User: The target is a bacterial YcgL domain-containing protein: MSQIYYLIRSRADGRYLVAHPQIATEATKKDGYLLMFREDFDALSYLNTHGADVAEQFAVESVAGSQVKSLLQRWGFVGVGIVQDPLLPKVDFLTHF

The starting antibody Fv is: VH: QVQLVQSGAEVKKPGSSVKVSCKASGGDYKYDGASWVRQAPGQGLEYLGYINIVRGTANYNEKFKGRVTITADKSTSTAYMELSSLRSEDTAVYYCARNVTLSSPSRRHRLVWGQGTMVTVSS VL: DVVMTQSPLSLPVTLGQPASISCRSSQSLLDVFGNTRLNWFQQRPGQSPRRLIYKVSKRESGVPDRFSGSGSGTDFTLKISRVEAEDVGVYYCMQDVQLPFTFGQGTKLEIK

Modelled complex:
């Protein structure tokens, strides 16, 4: 019924890895875009490619697509940031899911 | 232990094309990617583009749009860069660079450069 | 594109003396992990570039500890505490936070 997506979550404080669109340098508010992957493997590849030195501090977590809206609301995320190619720093930002 | 070996030097005429190869050895490159960078004589480094070798998807620097094609053959762990409509300004050493990501929990080698391929465009 | 501006472009140094190279980015290099994606590369004469420093201050494996990186915001510095003969070459800063990846103009380090 609902597609499974994958998220990256800090083991230290339980916060989800978020992305911010390329904007003002000091816009590090809590409100960001939830980083989201179609495959668990893409999330692992992303961690190892871009965050290898801190990869052990994070874990990959699954979420049902039907639960994403409630997760965005609970955490106050602006939307989702979809990573199509985990080897690139490119993120596709969507304000609605 | 990881090595990138590029194809040999080439001399080309204006208007022709060149295809440079970059073969990786000494590791697992299943989730690997490759970047291409060039350096004209006496000049700095310039990014051309990138390919995800597994997915075969490429991204290009807009400056070279329409002239550069980056491809890969994952069965041989080889990336290719083809530059068309060559001009004298394209005379440069062309480098590949690859972030090697191993699937095992062992420490991974992150960024490796090839030896460079000199491409000379002269009439 | 993110513009990376180095200074000086030419740096003559006496053997055994310190050297300092500056790099400024036209915008933030902050990634999704909260790290600043500023890299330093060394290119010895006739060789391929090699990475010395990543994420502002982290040394690549096999890089001598006389090389150090620092900086914050958009201003960054590479320092060599005691220049050795093998340090001759061109040094580049580079950002890999957004495409296209971009390099500084390079700083040619020479022994005077």
């Amino acid at each position: 019924m609902s597609q499974i997506y994958y998220l990256i979550r800090s083991r230290a404080d339980g916060r989800y890895l978020v992305a911010h669109p390329q904007i003002a340098t000091e816009a590090t508010k809590k409100d960001g875009y939830l980083l989201m992957f179609r495959e668990d493997f893409d999330a692992l590849s992303y961690l190892n490619t871009h965050g290898a030195d801190v990869a052990e501090q994070f874990a990959v977590e699954s979420v049902a697509g039907s639960q994403v809206k409630s997760l965005l609301q609970r955490w106050g995320f602006v939307g989702v940031g979809i990573v199509q190619d985990p080897l690139l720093p490119k993120v596709d930002f969507l304000t609605h899911f | 232990q990881v090595q990138l070996v590029q194809s040999g030097a080439e001399v080309k005429k204006p208007g022709s094309s060149v295809k440079v190869s970059c073969k990786a050895s000494g590791g697992d490159y299943k989730y690997d990617g490759a970047s291409w960078v060039r350096q004209a004589p006496g000049q700095g480094l310039e990014y051309l583009g990138y390919i995800n070798i597994v997915r075969g998807t490429a991204n290009y620097n807009e400056k070279f749009k329409g002239r550069v094609t980056i491809t890969a053959d994952k069965s041989t762990s080889t990336a290719y860069m083809e530059l068309s409509s060559l001009r004298s300004e394209d005379t440069a050493v062309y480098y590949c660079a690859r972030n090697v990501t191993l699937s095992s929990p062992s420490r991974r080698h992150r960024l490796v450069w090839g030896q460079g391929t000199m491409v000379t465009v002269s009439s | 594109d993110v513009v990376m501006t180095q200074s000086p472009l030419s740096l003559p140094v006496t053997l055994g003396q310190p050297a300092s190279i500056s790099c400024r980015s036209s915008q933030s290099l902050l990634d999704v992990f909260g790290n600043t994606r500023l890299n330093w590369f060394q290119q010895r004469p006739g060789q391929s570039p090699r990475r010395l420093i990543y994420k502002v201050s982290k040394r690549e494996s096999g890089v001598p500890d006389r090389f150090s990186g620092s900086g914050s915001g958009t201003d960054f510095t590479l320092k060599i505490s005691r220049v050795e003969a093998e340090d001759v070459g061109v040094y580049y800063c580079m950002q890999d936070v957004q495409l296209p990846f971009t390099f500084g103009q390079g700083t040619k380090l020479e022994i005077k």

Where do they meet?

Expert: VH CDR-H2 faces target Asp42, Asp85, Leu87 and Leu88, while VL CDR-L1 lies against target Leu17, Ala19 and Tyr46. Numbering is sequential along each chain, and residues without VH or VL are the target's. All structures and binding effects here are a model's plausible estimates, not measurements.

User: With the start as the template, what does VH N52D do?

Expert: Predicted affinity falls. VH Asn52 in CDR-H2 hydrogen-bonds to Asp85 and touches Leu87, whereas the mutant cannot be placed reliably. A carboxylate beside Asp85 probably repels it.

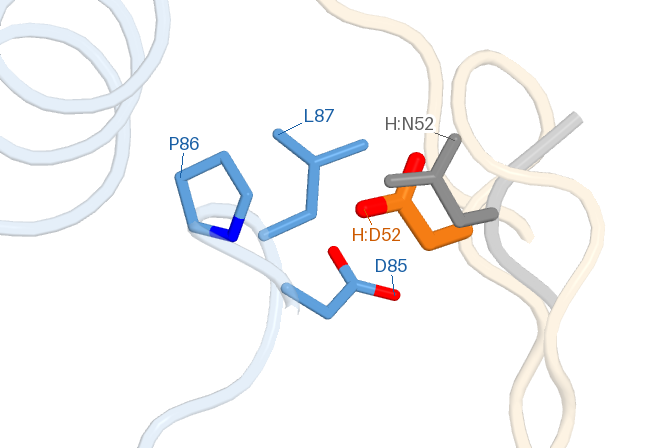
VH N52D is overlaid on the earlier pose near Asp85, Pro86 and Leu87, with the old side chain gray, the new one orange and target residues blue. Each close-up shows one of several predicted models, with close polar atoms joined by dashes; the text goes by what most predictions agree on, which may be fewer bonds.

User: What about VH R110N with VL F33D/Q98H?

Expert: Predicted affinity holds about level, so the template stays. VL Phe33 nestles among residues including Leu17, Tyr46 and Phe58, while aspartate only grazes Tyr46 and His50. VL His98 loses glutamine's hydrogen bond to Gln22, and VH position 110 has no stable contact either way. The pose shifts, and new contacts with His20, Asn48 and Ala52 may compensate.

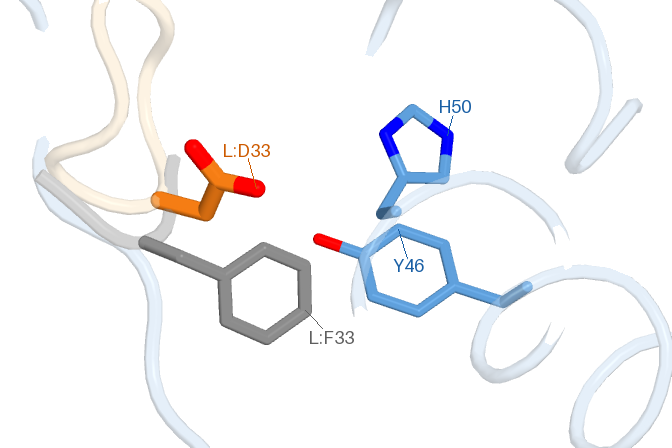
VL F33D is shown with Tyr46 and His50.

User: And VH T101N with VL F33Y?

Expert: The prediction is roughly a tie, and neither mutation is kept. VL Tyr33 retains Tyr46 but trades phenylalanine's other partners for Ala19, Leu35 and Val91. In CDR-H3, VH Asn101 newly reaches Asn48.

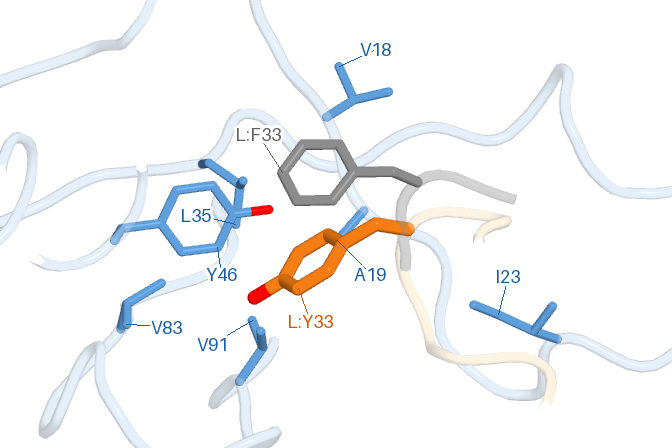
VL F33Y appears with Ala19, Leu35, Tyr46 and Val91.

User: What does VH R55S/R108S do?

Expert: It comes out behind in the prediction, with no dependable placement. Serine cannot reproduce the salt bridge from VH Arg55 to Asp42. That seems the likelier cause, since VH Arg108 has no lasting target contact.

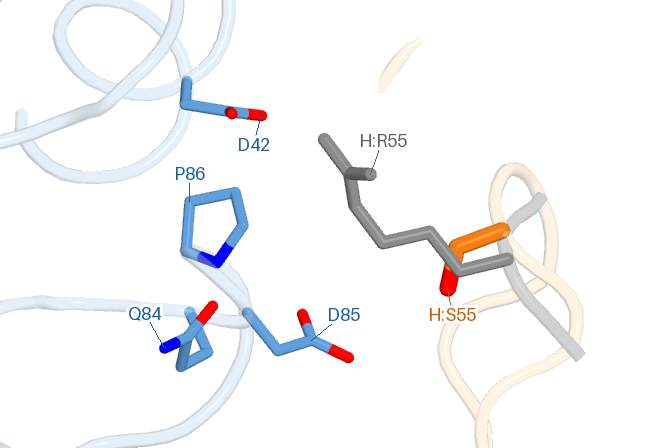
VH R55S is shown near Asp42 and Asp85.

User: And VH D32T/N52T/R107N?

Expert: Predicted affinity falls, and the binding mode becomes uncertain. In the template, VH Asp32 only brushes Leu87 and VH Arg107 has no stable partner, so suspicion rests on losing the hydrogen bond from VH Asn52 to Asp85.

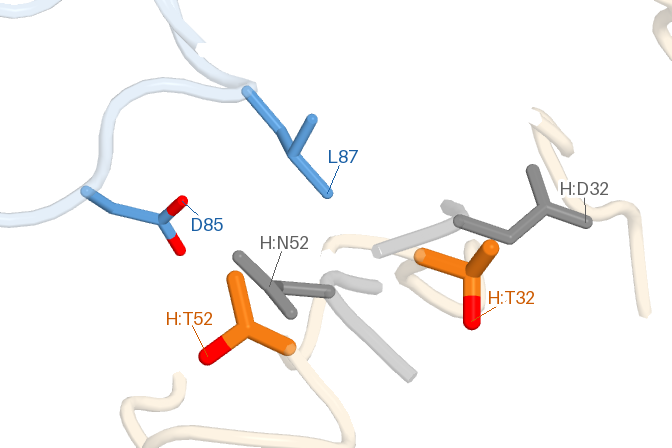
VH D32T/N52T appears with Asp85 and Leu87.

User: How does VH S103G fare?

Expert: It comes out ahead in the prediction and becomes the template. Neither residue at this CDR-H3 position steadily touches the target, and VH Asn52 loses Leu87, so contacts do not explain the gain. Glycine might let the loop bend more comfortably.

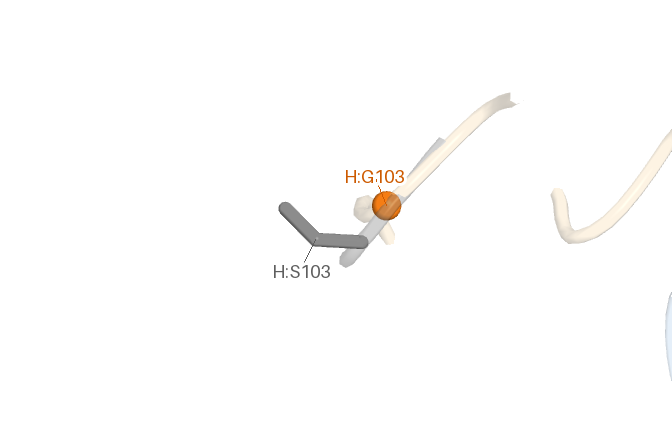
VH S103G is shown with no target residue close enough to draw.

User: What happens with VH V54I and VL V97T?

Expert: The pair is predicted to diminish binding. VH Ile54 newly reaches Phe41, while VL position 97 skims Pro89 either way. The pose shifts: VL Val32 gains a backbone hydrogen bond with His20 but leaves Tyr46, and VL Phe33 loses Leu17 and Leu47. Those losses may outweigh the gains.

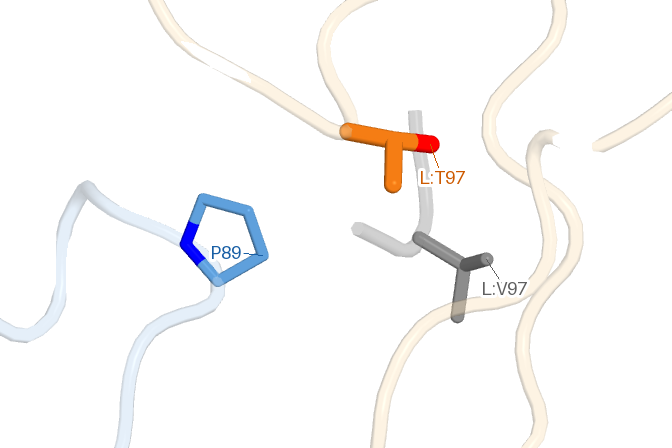
VL V97T is shown beside Pro89.

User: What about VH Y31W?

Expert: Predicted affinity is essentially unchanged, so tyrosine stays. VH Tyr31 in CDR-H1 rests against Phe41, Ser45 and Leu87, whereas tryptophan finds no consistent partner. VH Asp32 and VH Asn52 pick up Leu87, perhaps offsetting the loss.

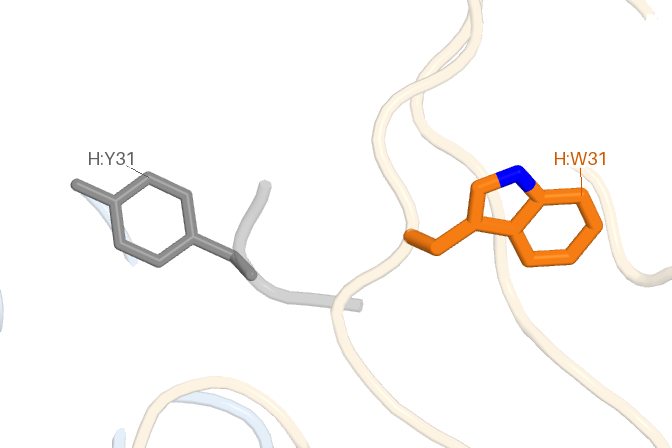
VH Y31W is shown with no target residue within drawing range.

User: And VH Y50I with VL Q27S/F33W?

Expert: Predicted affinity rises, and all three enter the template. VL Trp33 keeps Leu17, Tyr46 and Gly51 and adds a hydrogen bond to Tyr46, which phenylalanine's ring cannot make. VH position 50 switches from Leu88 to Leu87, and VL Ser27 gives up a marginal contact with Gln22. As the pose shifts, VH Tyr31 gains Leu44 and a hydrogen bond from its backbone to Ser45. No single mutation can take the credit.

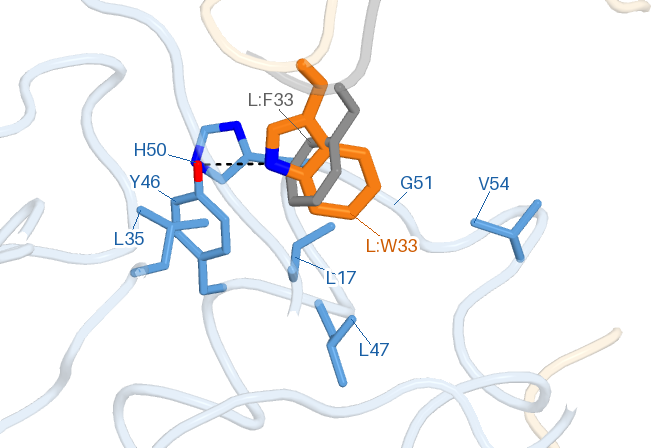
VL F33W appears among Leu17, Tyr46, His50 and Gly51.

User: How about VH R55Y/T57K with VL N35Y?

Expert: This mutant comes out behind in the prediction. VH Tyr55 hydrogen-bonds to Asp42 but lacks arginine's complementary charge, a plausible cost. VH Lys57 loses threonine's faint contact with Asp85, and VH Ile50 leaves Leu87. VL position 35 has no stable partner either way.

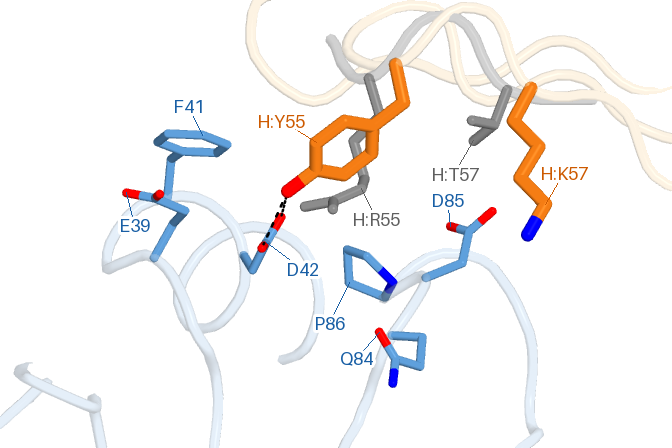
VH R55Y/T57K is shown near Phe41, Asp42 and Asp85.

User: What does VH N52T do alone?

Expert: Predicted affinity falls sharply, and no trustworthy pose emerges. Asparagine here touches Leu87 and hydrogen-bonds to Asp85. The shorter, branched threonine presumably cannot put its hydroxyl in the same place.

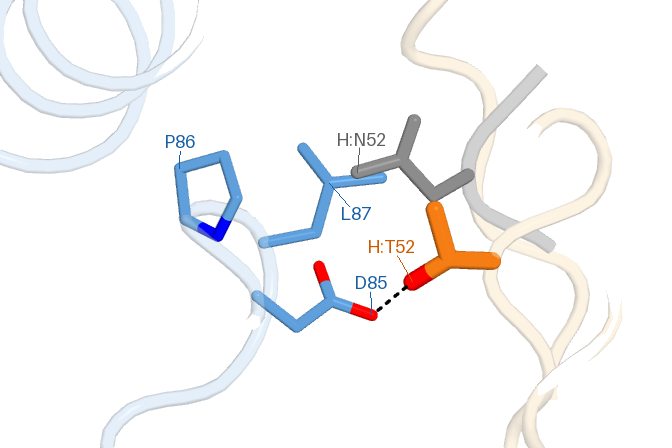
VH N52T appears with Asp85, Pro86 and Leu87.

User: And VH N52Y with VL L99F?

Expert: Together they are predicted to boost binding, giving a new template. VH Tyr52 hydrogen-bonds to Asp42, Ser45 and the Phe41 backbone while lying against Pro86 and Leu87. VH Asn59 takes over the bond to Asp85. In CDR-L3, VL Phe99 keeps Leu88 but loses Pro89. Tyrosine's longer reach looks the likelier contributor, though it is not tested alone.

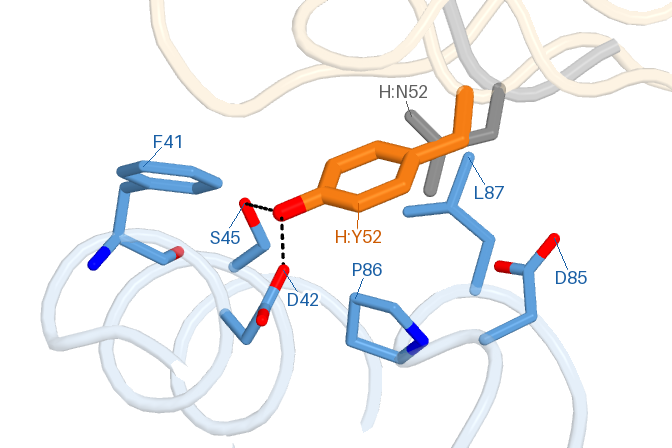
VH N52Y is shown with Phe41, Asp42, Ser45, Pro86 and Leu87.

User: What about VH H109R with VL V32L?

Expert: It comes out far behind in the prediction. VL Val32 fits against Ala19, His20, Val91 and Phe93 and bonds backbone to backbone with His20; leucine keeps only Ala19 and Val91. VL hydrogen bonds to His50 also disappear. VH Arg109 retains Ala52 and adds Asn48, and VH Arg107 gains a salt bridge to Glu56, apparently too little compensation. Leucine may be too long here.

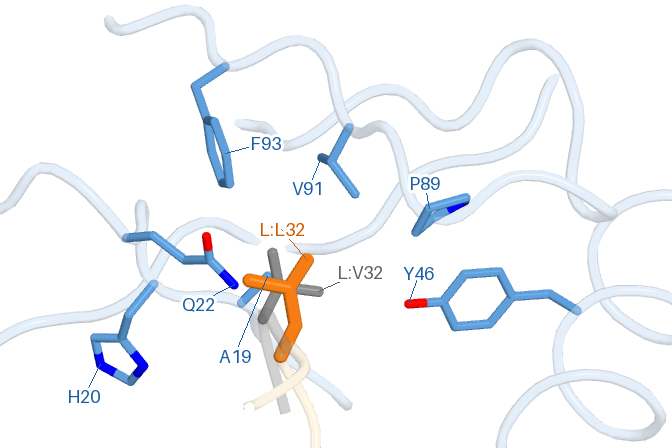
VL V32L appears with Ala19, His20, Val91 and Phe93.

User: How does VH Y52N/R55D/T101L fare?

Expert: Predicted affinity falls steeply. VH Asn52 keeps only Leu87, losing tyrosine's hydrogen bonds, and VH Asp55 puts a negative charge beside Asp42 in place of a salt bridge. Both probably hurt. VH Leu101 loses a light touch on Asn48, and VL Val32 slips off His20 and Phe93.

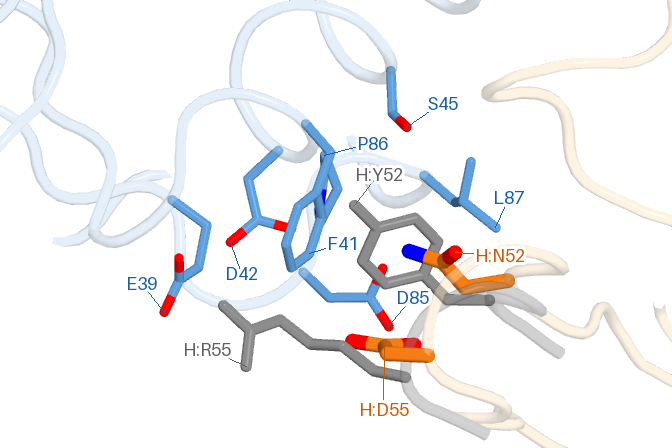
VH Y52N/R55D is shown near Phe41, Asp42, Ser45 and Leu87.

User: And VH Y52S with VL W33F?

Expert: These are predicted to diminish binding. VH Ser52 touches only Leu87, seemingly too short to reach tyrosine's other partners. VL Phe33 still meets Leu17 and Tyr46 but loses tryptophan's hydrogen bond and its contacts with His50 and Gly51. Either mutation could be responsible.

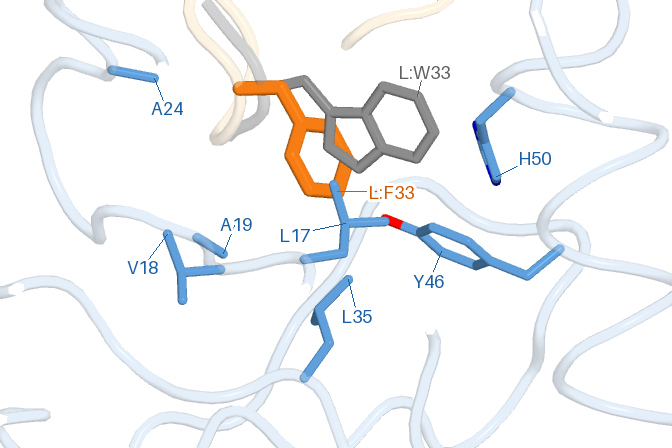
VL W33F appears with Leu17, Ala19, Leu35 and Tyr46.

User: What happens with VH R55E and VL V32L/F99V?

Expert: The mutant comes out far behind in the prediction and has no credible pose. Glutamate probably repels Asp42, arginine's former partner. VL Leu32 may disturb the fit at His20, and VL Val99 may cover Leu88 less well, but their effects cannot be separated.

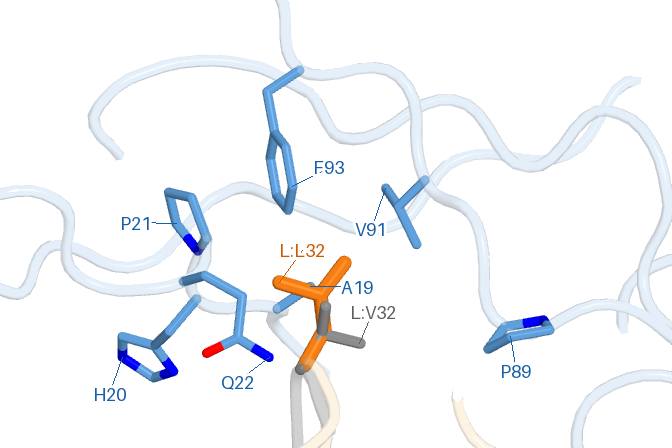
VL V32L is overlaid on the earlier pose near Ala19, His20, Val91 and Phe93.

User: Which design is best overall?

Expert: The template carrying VH Y50I/N52Y/S103G and VL Q27S/F33W/L99F comes out far ahead of the start in the prediction, with a confidently modelled interface: VH: QVQLVQSGAEVKKPGSSVKVSCKASGGDYKYDGASWVRQAPGQGLEYLGIIYIVRGTANYNEKFKGRVTITADKSTSTAYMELSSLRSEDTAVYYCARNVTLGSPSRRHRLVWGQGTMVTVSS VL: DVVMTQSPLSLPVTLGQPASISCRSSSSLLDVWGNTRLNWFQQRPGQSPRRLIYKVSKRESGVPDRFSGSGSGTDFTLKISRVEAEDVGVYYCMQDVQFPFTFGQGTKLEIK

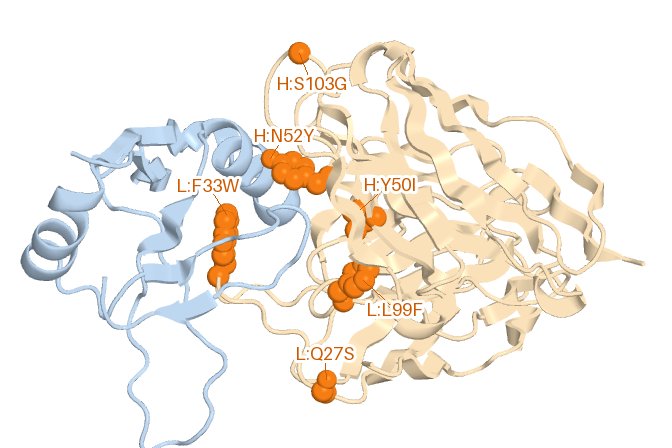
The final complex shows the target in pale blue, the binder in pale orange and the changed side chains as orange spheres.

User: What does this target want from a binder?

Expert: In VH, the predictions favor arginine at 55 opposite Asp42, and tyrosine at 52 linking the helix around Ser45 to the Pro86–Leu87 loop, with asparagine at 59 serving Asp85. Glycine at VH 103 is favored for unclear reasons. Hydrophobic side chains at VH 50, VL 99 and VL 101 cover Leu87, Leu88 and Pro89.

In VL, they favor compact valine at 32 beside His20 and tryptophan at 33 against Tyr46, while lysines at 55 and 58 pair with Asp53. Much of this rests on combined mutations or modelled contacts alone.

They argue against acidic residues facing Asp42 or Asp85, removing the positive charge at VH 55, threonine or serine at VH 52, and probably leucine at VL 32.